# Fitting a nanobody to a cyclic nucleotide-binding protein

How does a binder hold on to a mostly helical surface where oily side chains lie among polar and charged ones? Covering the oily parts is favorable, but any polar group buried along with them loses its water and needs a new partner. That is the problem posed by this site on a cyclic nucleotide-binding domain-containing protein from Roseicyclus sp.

Target sequence: MRKDDILGLNLDHYPRQSFGAGDVVLSDGSETDRMLVVIDGRLGIDRVSKPLGPGDIVKSIEFFGASHYAGEVRGRGPGQVAVLPRGAVRACLDAQGAMTWNLACALAIEAIAASKEHA

Starting nanobody: QVQLQESGGGLVQPGGSLRLSCAASGSITNIEAMGWYRQTPGNQRELVATILVGGLTLYADSLKGRFTISRENAENTVYLQMNSLKPEDTAIYYCKYILLGPRNRYIDYWGQGTQVTVSS

Co-folded model of the target and the binder:
């Protein structure tokens, strides 16, 4: 099992959101109040990126580093995501280390700032 | 002080693979993150991937699925497996360690960089 896609959480303990082809799974401008993890199926991020698949975290940089998601995410066929409240993700990272949440946020903020300079 | 030594760079054909490694030596305590950045001429360093204490990984979205970061706890070593390499992956790759110093201050250490060139 890929450690980088799970956070050490048991995803069976969190709500699921089902989707079909073309369904909006994540709306542009929605709050980063939850993390989505692909359980089954594929999600399209944009025209040039590979679709997300099982185990992938949806837009993790924006989840940690922004107050709102940018861009829309749609299903590429039927599937499910697990929906992890922001507080649950924080609690998981706090259990791993006292500064882990703050560092994840700081690194994500830095990455967002760097990408805007290339625009 | 901490010294970082990168290895594994080089010239590779499109579609090929490389594995970068970065070993830390010196006074190594309280590692909070280990990661990889890359830089092309005229641009700032950009995040490739980082792994935090406890195992959380962060990847640049466009690289997920092709690049995998991993660590070897016993050796204070971080790796970057790069598969399906493309010419746009040509860059100098730097490792970065973040340690937690006194009074909860982060201390960044950078490697010297290793060149990766993807060309026919």
């Amino acid at each position: 099992m890929r450690k980088d896609d799970i956070l050490g959480l048991n995803l069976d303990h969190y709500p699921r959101q089902s989707f079909g082809a073309g369904d909006v799974v994540l709306s542009d401008g929605s709050e980063t109040d939850r993390m989505l993890v692909v359980i089954d199926g594929r999600l399209g991020i944009d025209r040039v990126s590979k679709p997300l698949g099982p185990g992938d975290i949806v837009k993790s940089i924006e989840f940690f580093g922004a107050s709102h998601y940018a861009g829309e995410v749609r299903g590429r066929g039927p599937g499910q995501v697990a929906v992890l409240p922001r507080g649950a993700v924080r609690a998981c990272l706090d259990a791993q280390g006292a500064m882990t949440w703050n560092l994840a946020c700081a690194l994500a903020i830095e990455a967002i700032a760097a990408s805007k300079e290339h625009a | 002080q901490v010294q970082l030594q990168e290895s594994g760079g080089g010239l590779v054909q499109p579609g090929g693979s490389l594995r970068l490694s970065c070993a830390a030596s010196g006074s190594i305590t309280n590692i909070e993150a280990m990661g990889w950045y890359r830089q092309t001429p005229g641009n700032q360093r950009e995040l490739v991937a980082t792994i935090l204490v406890g195992g959380l990984t962060l990847y640049a979205d466009s690289l997920k699925g092709r690049f995998t970061i991993s660590r070897e706890n016993a050796e204070n070593t971080v790796y970057l497996q790069m598969n399906s390499l493309k010419p746009e992956d040509t860059a100098i790759y730097y490792c970065k360690y973040i340690l937690l110093g006194p009074r909860n201050r982060y201390i960044d250490y950078w490697g010297q960089g290793t060149q990766v060139t993807v060309s026919s």

Numbering runs sequentially along each chain and follows no antibody scheme. Every structure here is modeled, and every binding outcome is predicted from those models rather than measured.

At the start, the binder's CDR2 loop sets L52 against target L103 and A104, L56 against target L7 and F64, and L58 against target F64. In CDR3, K96 forms a salt bridge with target E110, and Y106 rests on target M99 and L103. The framework reaches target D56, A111, E117 and H118. Each candidate is made from, and compared with, the best design so far, called the working design.

## Candidate 1

What does R to T at position 105 do?

It is expected to reduce affinity. This CDR3 arginine has no lasting contact with the target, yet the threonine version cannot be placed reliably. The contacts do not explain the loss.

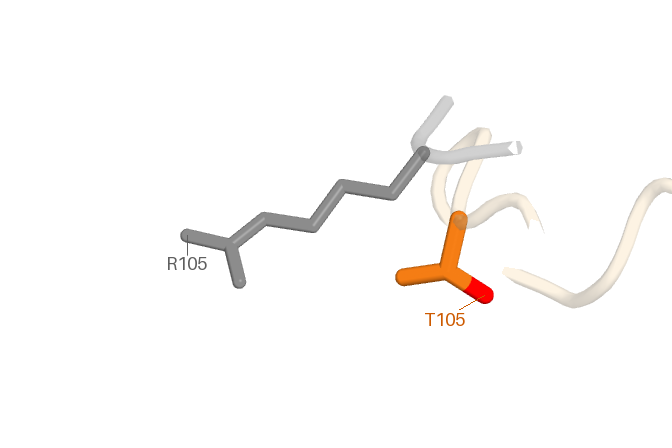
R to T at position 105 on the earlier pose, with the old side chain gray and the new orange; target residues, blue in close-ups, are too distant to appear. Throughout, dashed lines are the polar contacts of just the one model drawn; the description keeps to bonds found in a majority of the models.

## Candidate 2

What follows from L to I at position 52, G to S at position 54 and Y to F at position 59?

These CDR2 substitutions are expected to enhance affinity greatly, and all three enter the working design. I52 keeps target A104 and trades L103 for L107. S54 rests against target Q96, which glycine only grazes. Where Y59 brushes target I61, F59 makes a backbone hydrogen bond to target S60.

Binder L47 also gains target I61, and binder L58 gains target A104. The loop seems to seat more closely, though this candidate alone cannot divide the credit.

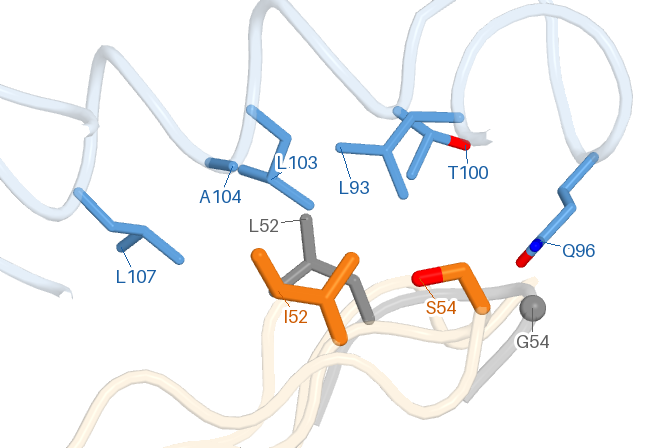
L to I at position 52 and G to S at position 54, with target Q96, L103, A104 and L107.

## Candidate 3

How does I to R at position 98 fare?

It is predicted to destabilize the complex severely. I98 in CDR3 lies against target L107, and with arginine no dependable binding arrangement emerges. A long, charged side chain probably suits this nonpolar spot poorly.

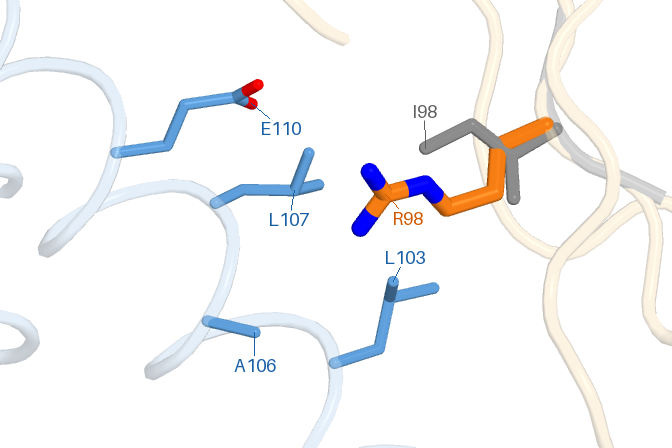
I to R at position 98 on the earlier pose, with target L103, L107 and E110.

## Candidate 4

What about I to L at position 52, S to G at position 54 and L to I at position 58?

Affinity is expected to fall sharply, and the binder's placement becomes uncertain. Two substitutions restore starting residues, while the third reshapes L58, which touches target S60, F64 and A104. Their effects cannot be separated here.

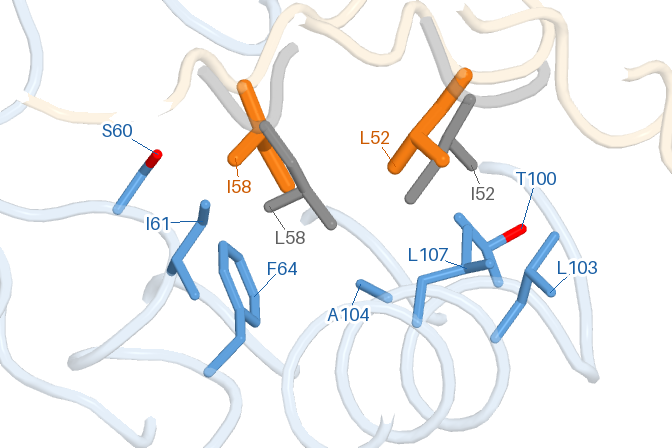
L to I at position 58 and I to L at position 52 on the earlier pose, with target S60, F64, A104 and L107.

## Candidate 5

What does S to G at position 54 do alone?

It is predicted to destabilize the complex greatly, leaving no clear binding mode. Glycine removes the side chain that meets target Q96 and makes the backbone more flexible. Either could explain why serine matters in this version of the loop.

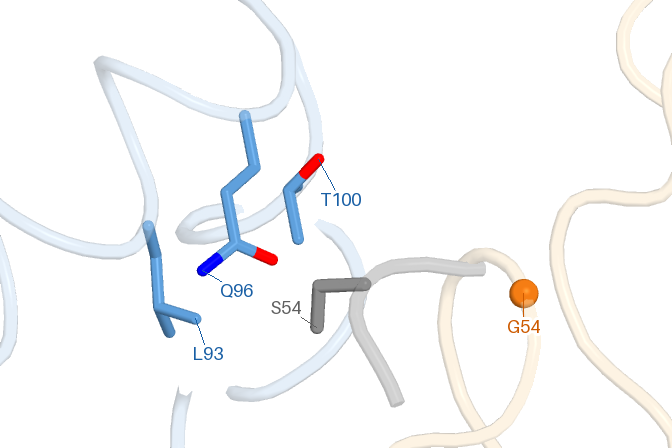
S to G at position 54 on the earlier pose, with target L93, Q96 and T100.

## Candidate 6

How do T to L at position 57, I to Y at position 98 and Y to Q at position 106 combine?

They are expected to reduce affinity. Position 57 still only grazes target S60, and Y98 keeps the contact with target L107. Q106 merely brushes target L103, losing tyrosine's packing and its hydrogen bond to the target M99 backbone. Binder L100 picks up M99, but binder L58 and F59 both lose target S60, so the cost may be spread over two loops.

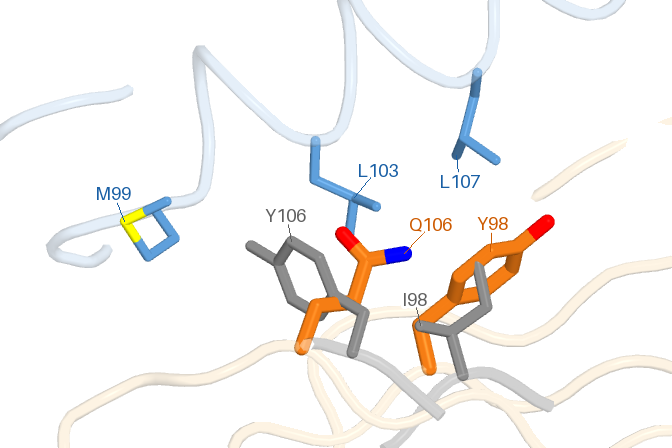
I to Y at position 98 and Y to Q at position 106, with target M99, L103 and L107.

## Candidate 7

What comes of I to H at position 52, T to V at position 57 and K to S at position 96?

A much less stable complex is predicted, with no trustworthy geometry. Histidine brings a polar ring where isoleucine meets target A104 and L107, and serine cannot replace lysine's salt bridge to target E110. Both are plausible causes, while T57 has only a glancing contact with target S60 to lose.

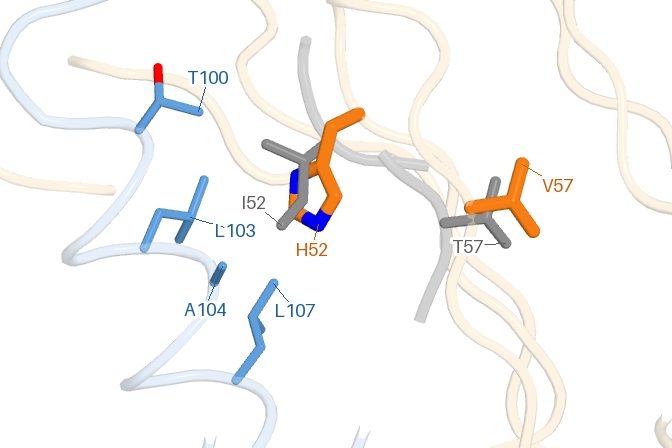
I to H at position 52 and T to V at position 57 on the earlier pose, with target A104 and L107.

## Candidate 8

What is the effect of F to Y at position 59?

It is predicted to destabilize the complex. The hydrogen bond to target S60 disappears, binder L47 loses target I61, and binder L58 loses target S60 and A104. Binder D61 also comes near target E62, a like charge. Because the lost bond uses the binder's backbone, the added hydroxyl probably acts indirectly, by shifting how this segment sits.

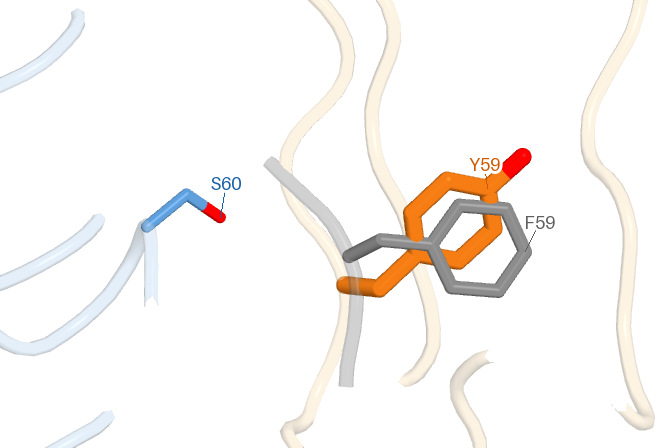
F to Y at position 59, with target S60.

## Candidate 9

What happens with I to L at position 98?

It is expected to reduce affinity greatly. Isoleucine's contact with target L107 gives way to an unresolved pose. The two side chains match in size and oiliness, so the location of the branch appears to matter.

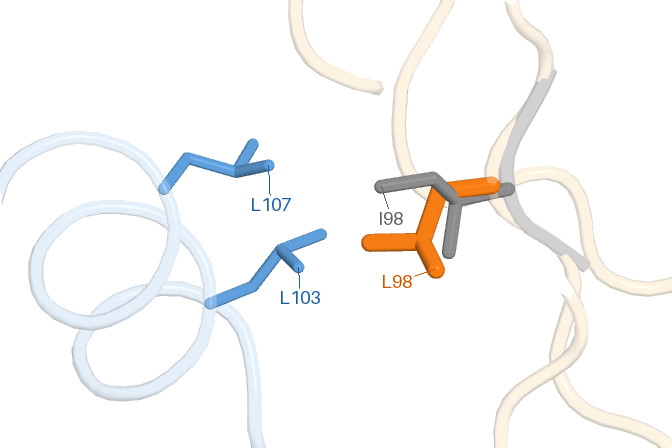
I to L at position 98 on the earlier pose, with target L103 and L107.

## Candidate 10

How does the complex respond to I to T at position 52?

Strong destabilization is predicted, and the binder finds no convincing seat. Threonine branches as isoleucine does, but is shorter and carries a hydroxyl, likely a poor match for target A104 and L107.

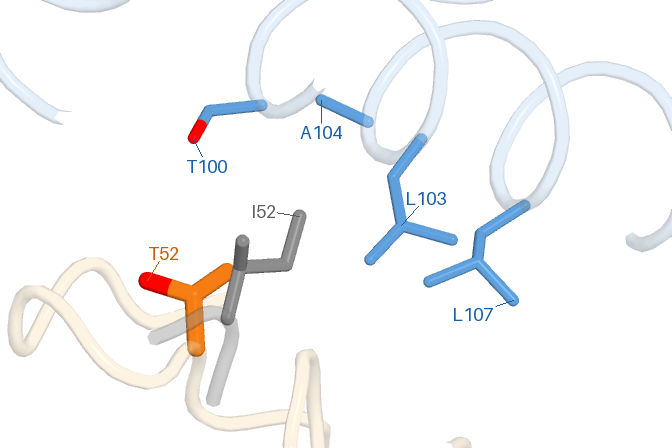
I to T at position 52 on the earlier pose, with target A104 and L107.

## Candidate 11

What do S to P at position 54, L to I at position 56 and F to L at position 59 bring?

They are expected to reduce affinity steeply. The outgoing residues meet target Q96, L7, F64 and S60, and their replacements cannot be located with confidence. Proline may distort CDR2, but no single cause is isolated.

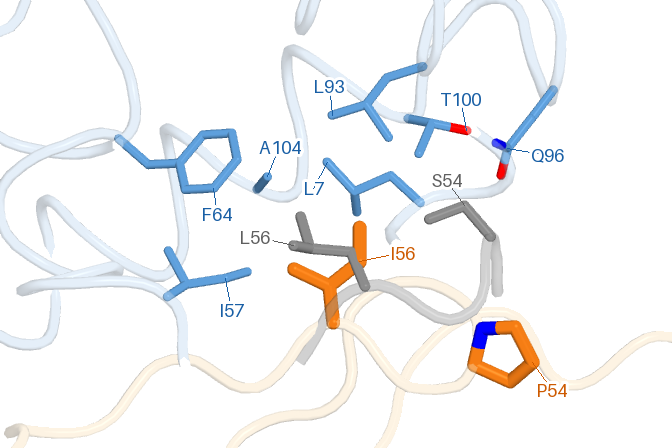
L to I at position 56 and S to P at position 54 on the earlier pose, with target L7, F64 and Q96.

## Candidate 12

Where does I to N at position 52 lead?

The complex is predicted to be far less stable, its arrangement unclear. Like threonine, asparagine offers a polar group to target A104 and L107, which supports the inference that this patch prefers hydrocarbon.

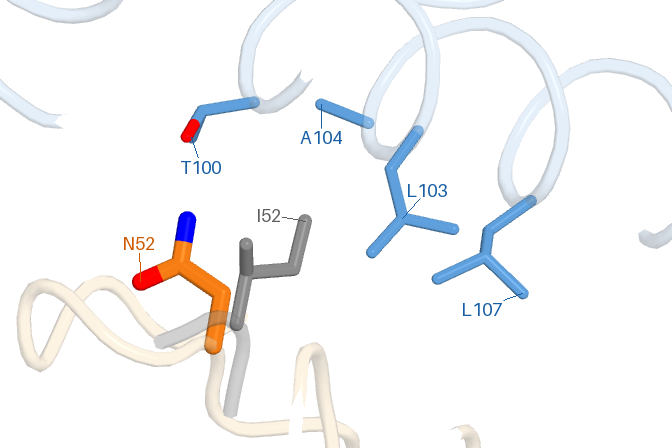
I to N at position 52 on the earlier pose, with target A104 and L107.

## Candidate 13

What results from E to F at position 32, I to H at position 98 and N to F at position 104?

A large reduction in affinity is expected, without a reliable pose. Binder E32 in CDR1 and N104 in CDR3 only skim target L103 and M99, respectively. Replacing I98 against target L107 is a plausible cause, though the added phenyl rings may contribute.

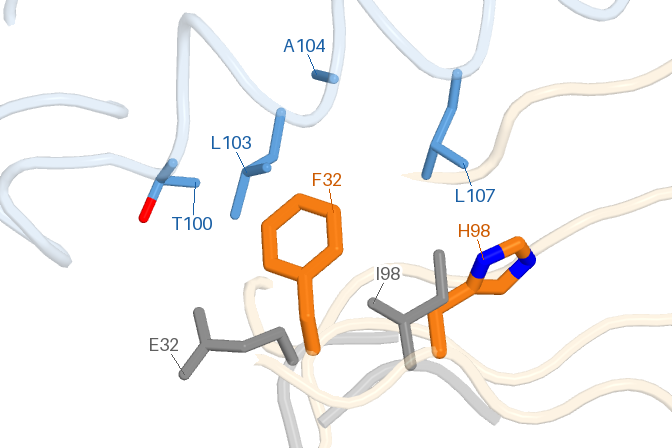
E to F at position 32 and I to H at position 98, with target L103 and L107.

## Candidate 14

How do L to F at position 58, F to S at position 59 and Y to W at position 106 fare?

They are predicted to destabilize the complex heavily, leaving the new contacts unknown. Bigger side chains may crowd target F64 and A104 at position 58, or target M99 and L103 at 106. Serine also removes the ring from the residue bonded to target S60.

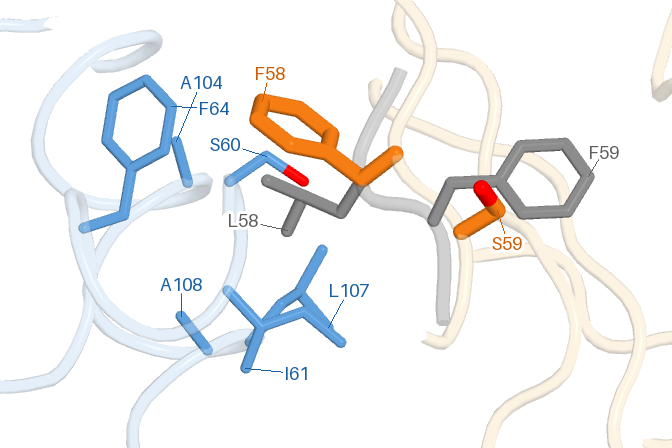
L to F at position 58 and F to S at position 59 on the earlier pose, with target S60, F64 and A104.

## Candidate 15

What about S to R at position 54?

It is expected to reduce affinity drastically, and no firm placement is found. The space beside target Q96 that holds serine may be too tight for a large, charged side chain.

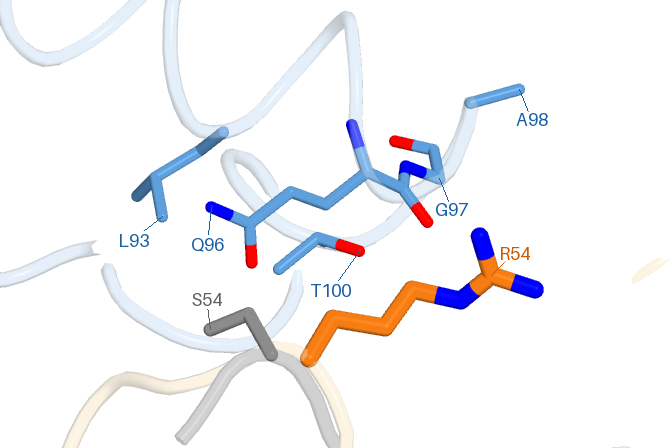
S to R at position 54 on the earlier pose, with target L93, Q96 and T100.

## Candidate 16

What follows from S to F at position 54, L to D at position 58 and Y to Q at position 106?

Major destabilization is predicted, with the pose in doubt. The set adds bulk near target Q96, puts a charge by target F64 and A104, and removes a ring from beside target M99 and L103. Any of these could be responsible.

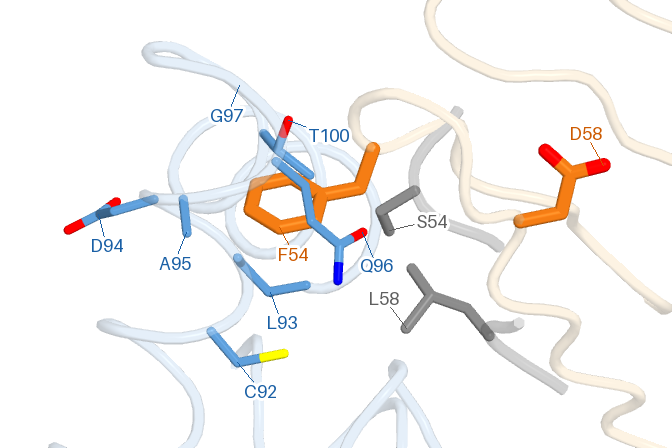
S to F at position 54 and L to D at position 58 on the earlier pose, with target L93, Q96 and T100.

## Candidate 17

What does Y to L at position 106 do?

It is predicted to stabilize the complex, and it joins the working design. Leucine keeps the contacts with target M99 and L103 but gives up the hydrogen bond to the M99 backbone. Binder I98 gains target L103, while binder I52 loses target L107. A compact nonpolar fit seems to be worth more here than that bond.

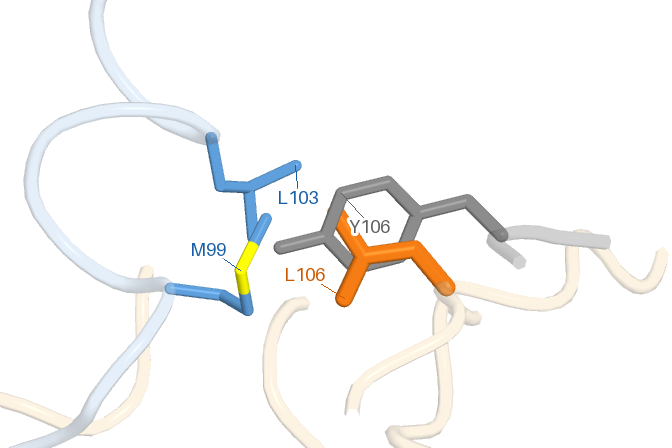
Y to L at position 106, with target M99 and L103.

## Candidate 18

What is the effect of N to D at position 104?

Affinity is expected to stay about the same, so the working design keeps asparagine. Both residues only graze target M99, suggesting that the new charge sits at the interface's edge.

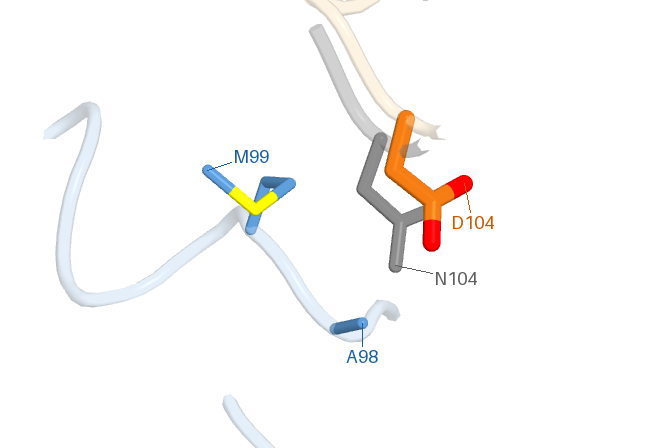
N to D at position 104, with target A98 and M99.

## Which design comes out best?

Candidate 17 does, with this sequence: QVQLQESGGGLVQPGGSLRLSCAASGSITNIEAMGWYRQTPGNQRELVATIIVSGLTLFADSLKGRFTISRENAENTVYLQMNSLKPEDTAIYYCKYILLGPRNRLIDYWGQGTQVTVSS

It carries I52, S54, F59 and L106, which together are expected to enhance affinity greatly over the start. Confidence in its modeled interface is moderate.

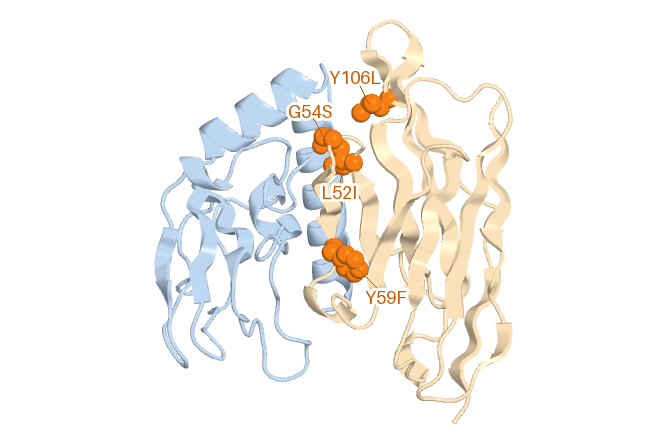
The final complex, with the target pale blue, the binder pale orange and side chains that differ from the start as orange spheres.

## What does this target want from a binder?

The predictions favor precisely shaped aliphatic side chains over the target's oily patch. Binder I52 meets target A104, I98 covers target L103 and L107, and L106 covers target M99 and L103. Binder L56 and L58 both contact target F64, though neither is varied alone. CDR2 also does best with a small serine at 54, beside target Q96, and phenylalanine at 59, whose backbone bonds to target S60.

The unchanged framework adds L47 against target I61 and A111, a salt bridge from K64 to target D56, and a hydrogen bond from N43 to target H118.

The predictions disfavor polar residues at binder position 52, glycine or arginine at 54, tyrosine at 59, threonine at 105, and arginine or even leucine at 98. On this surface they favor matching shape as well as nonpolar character.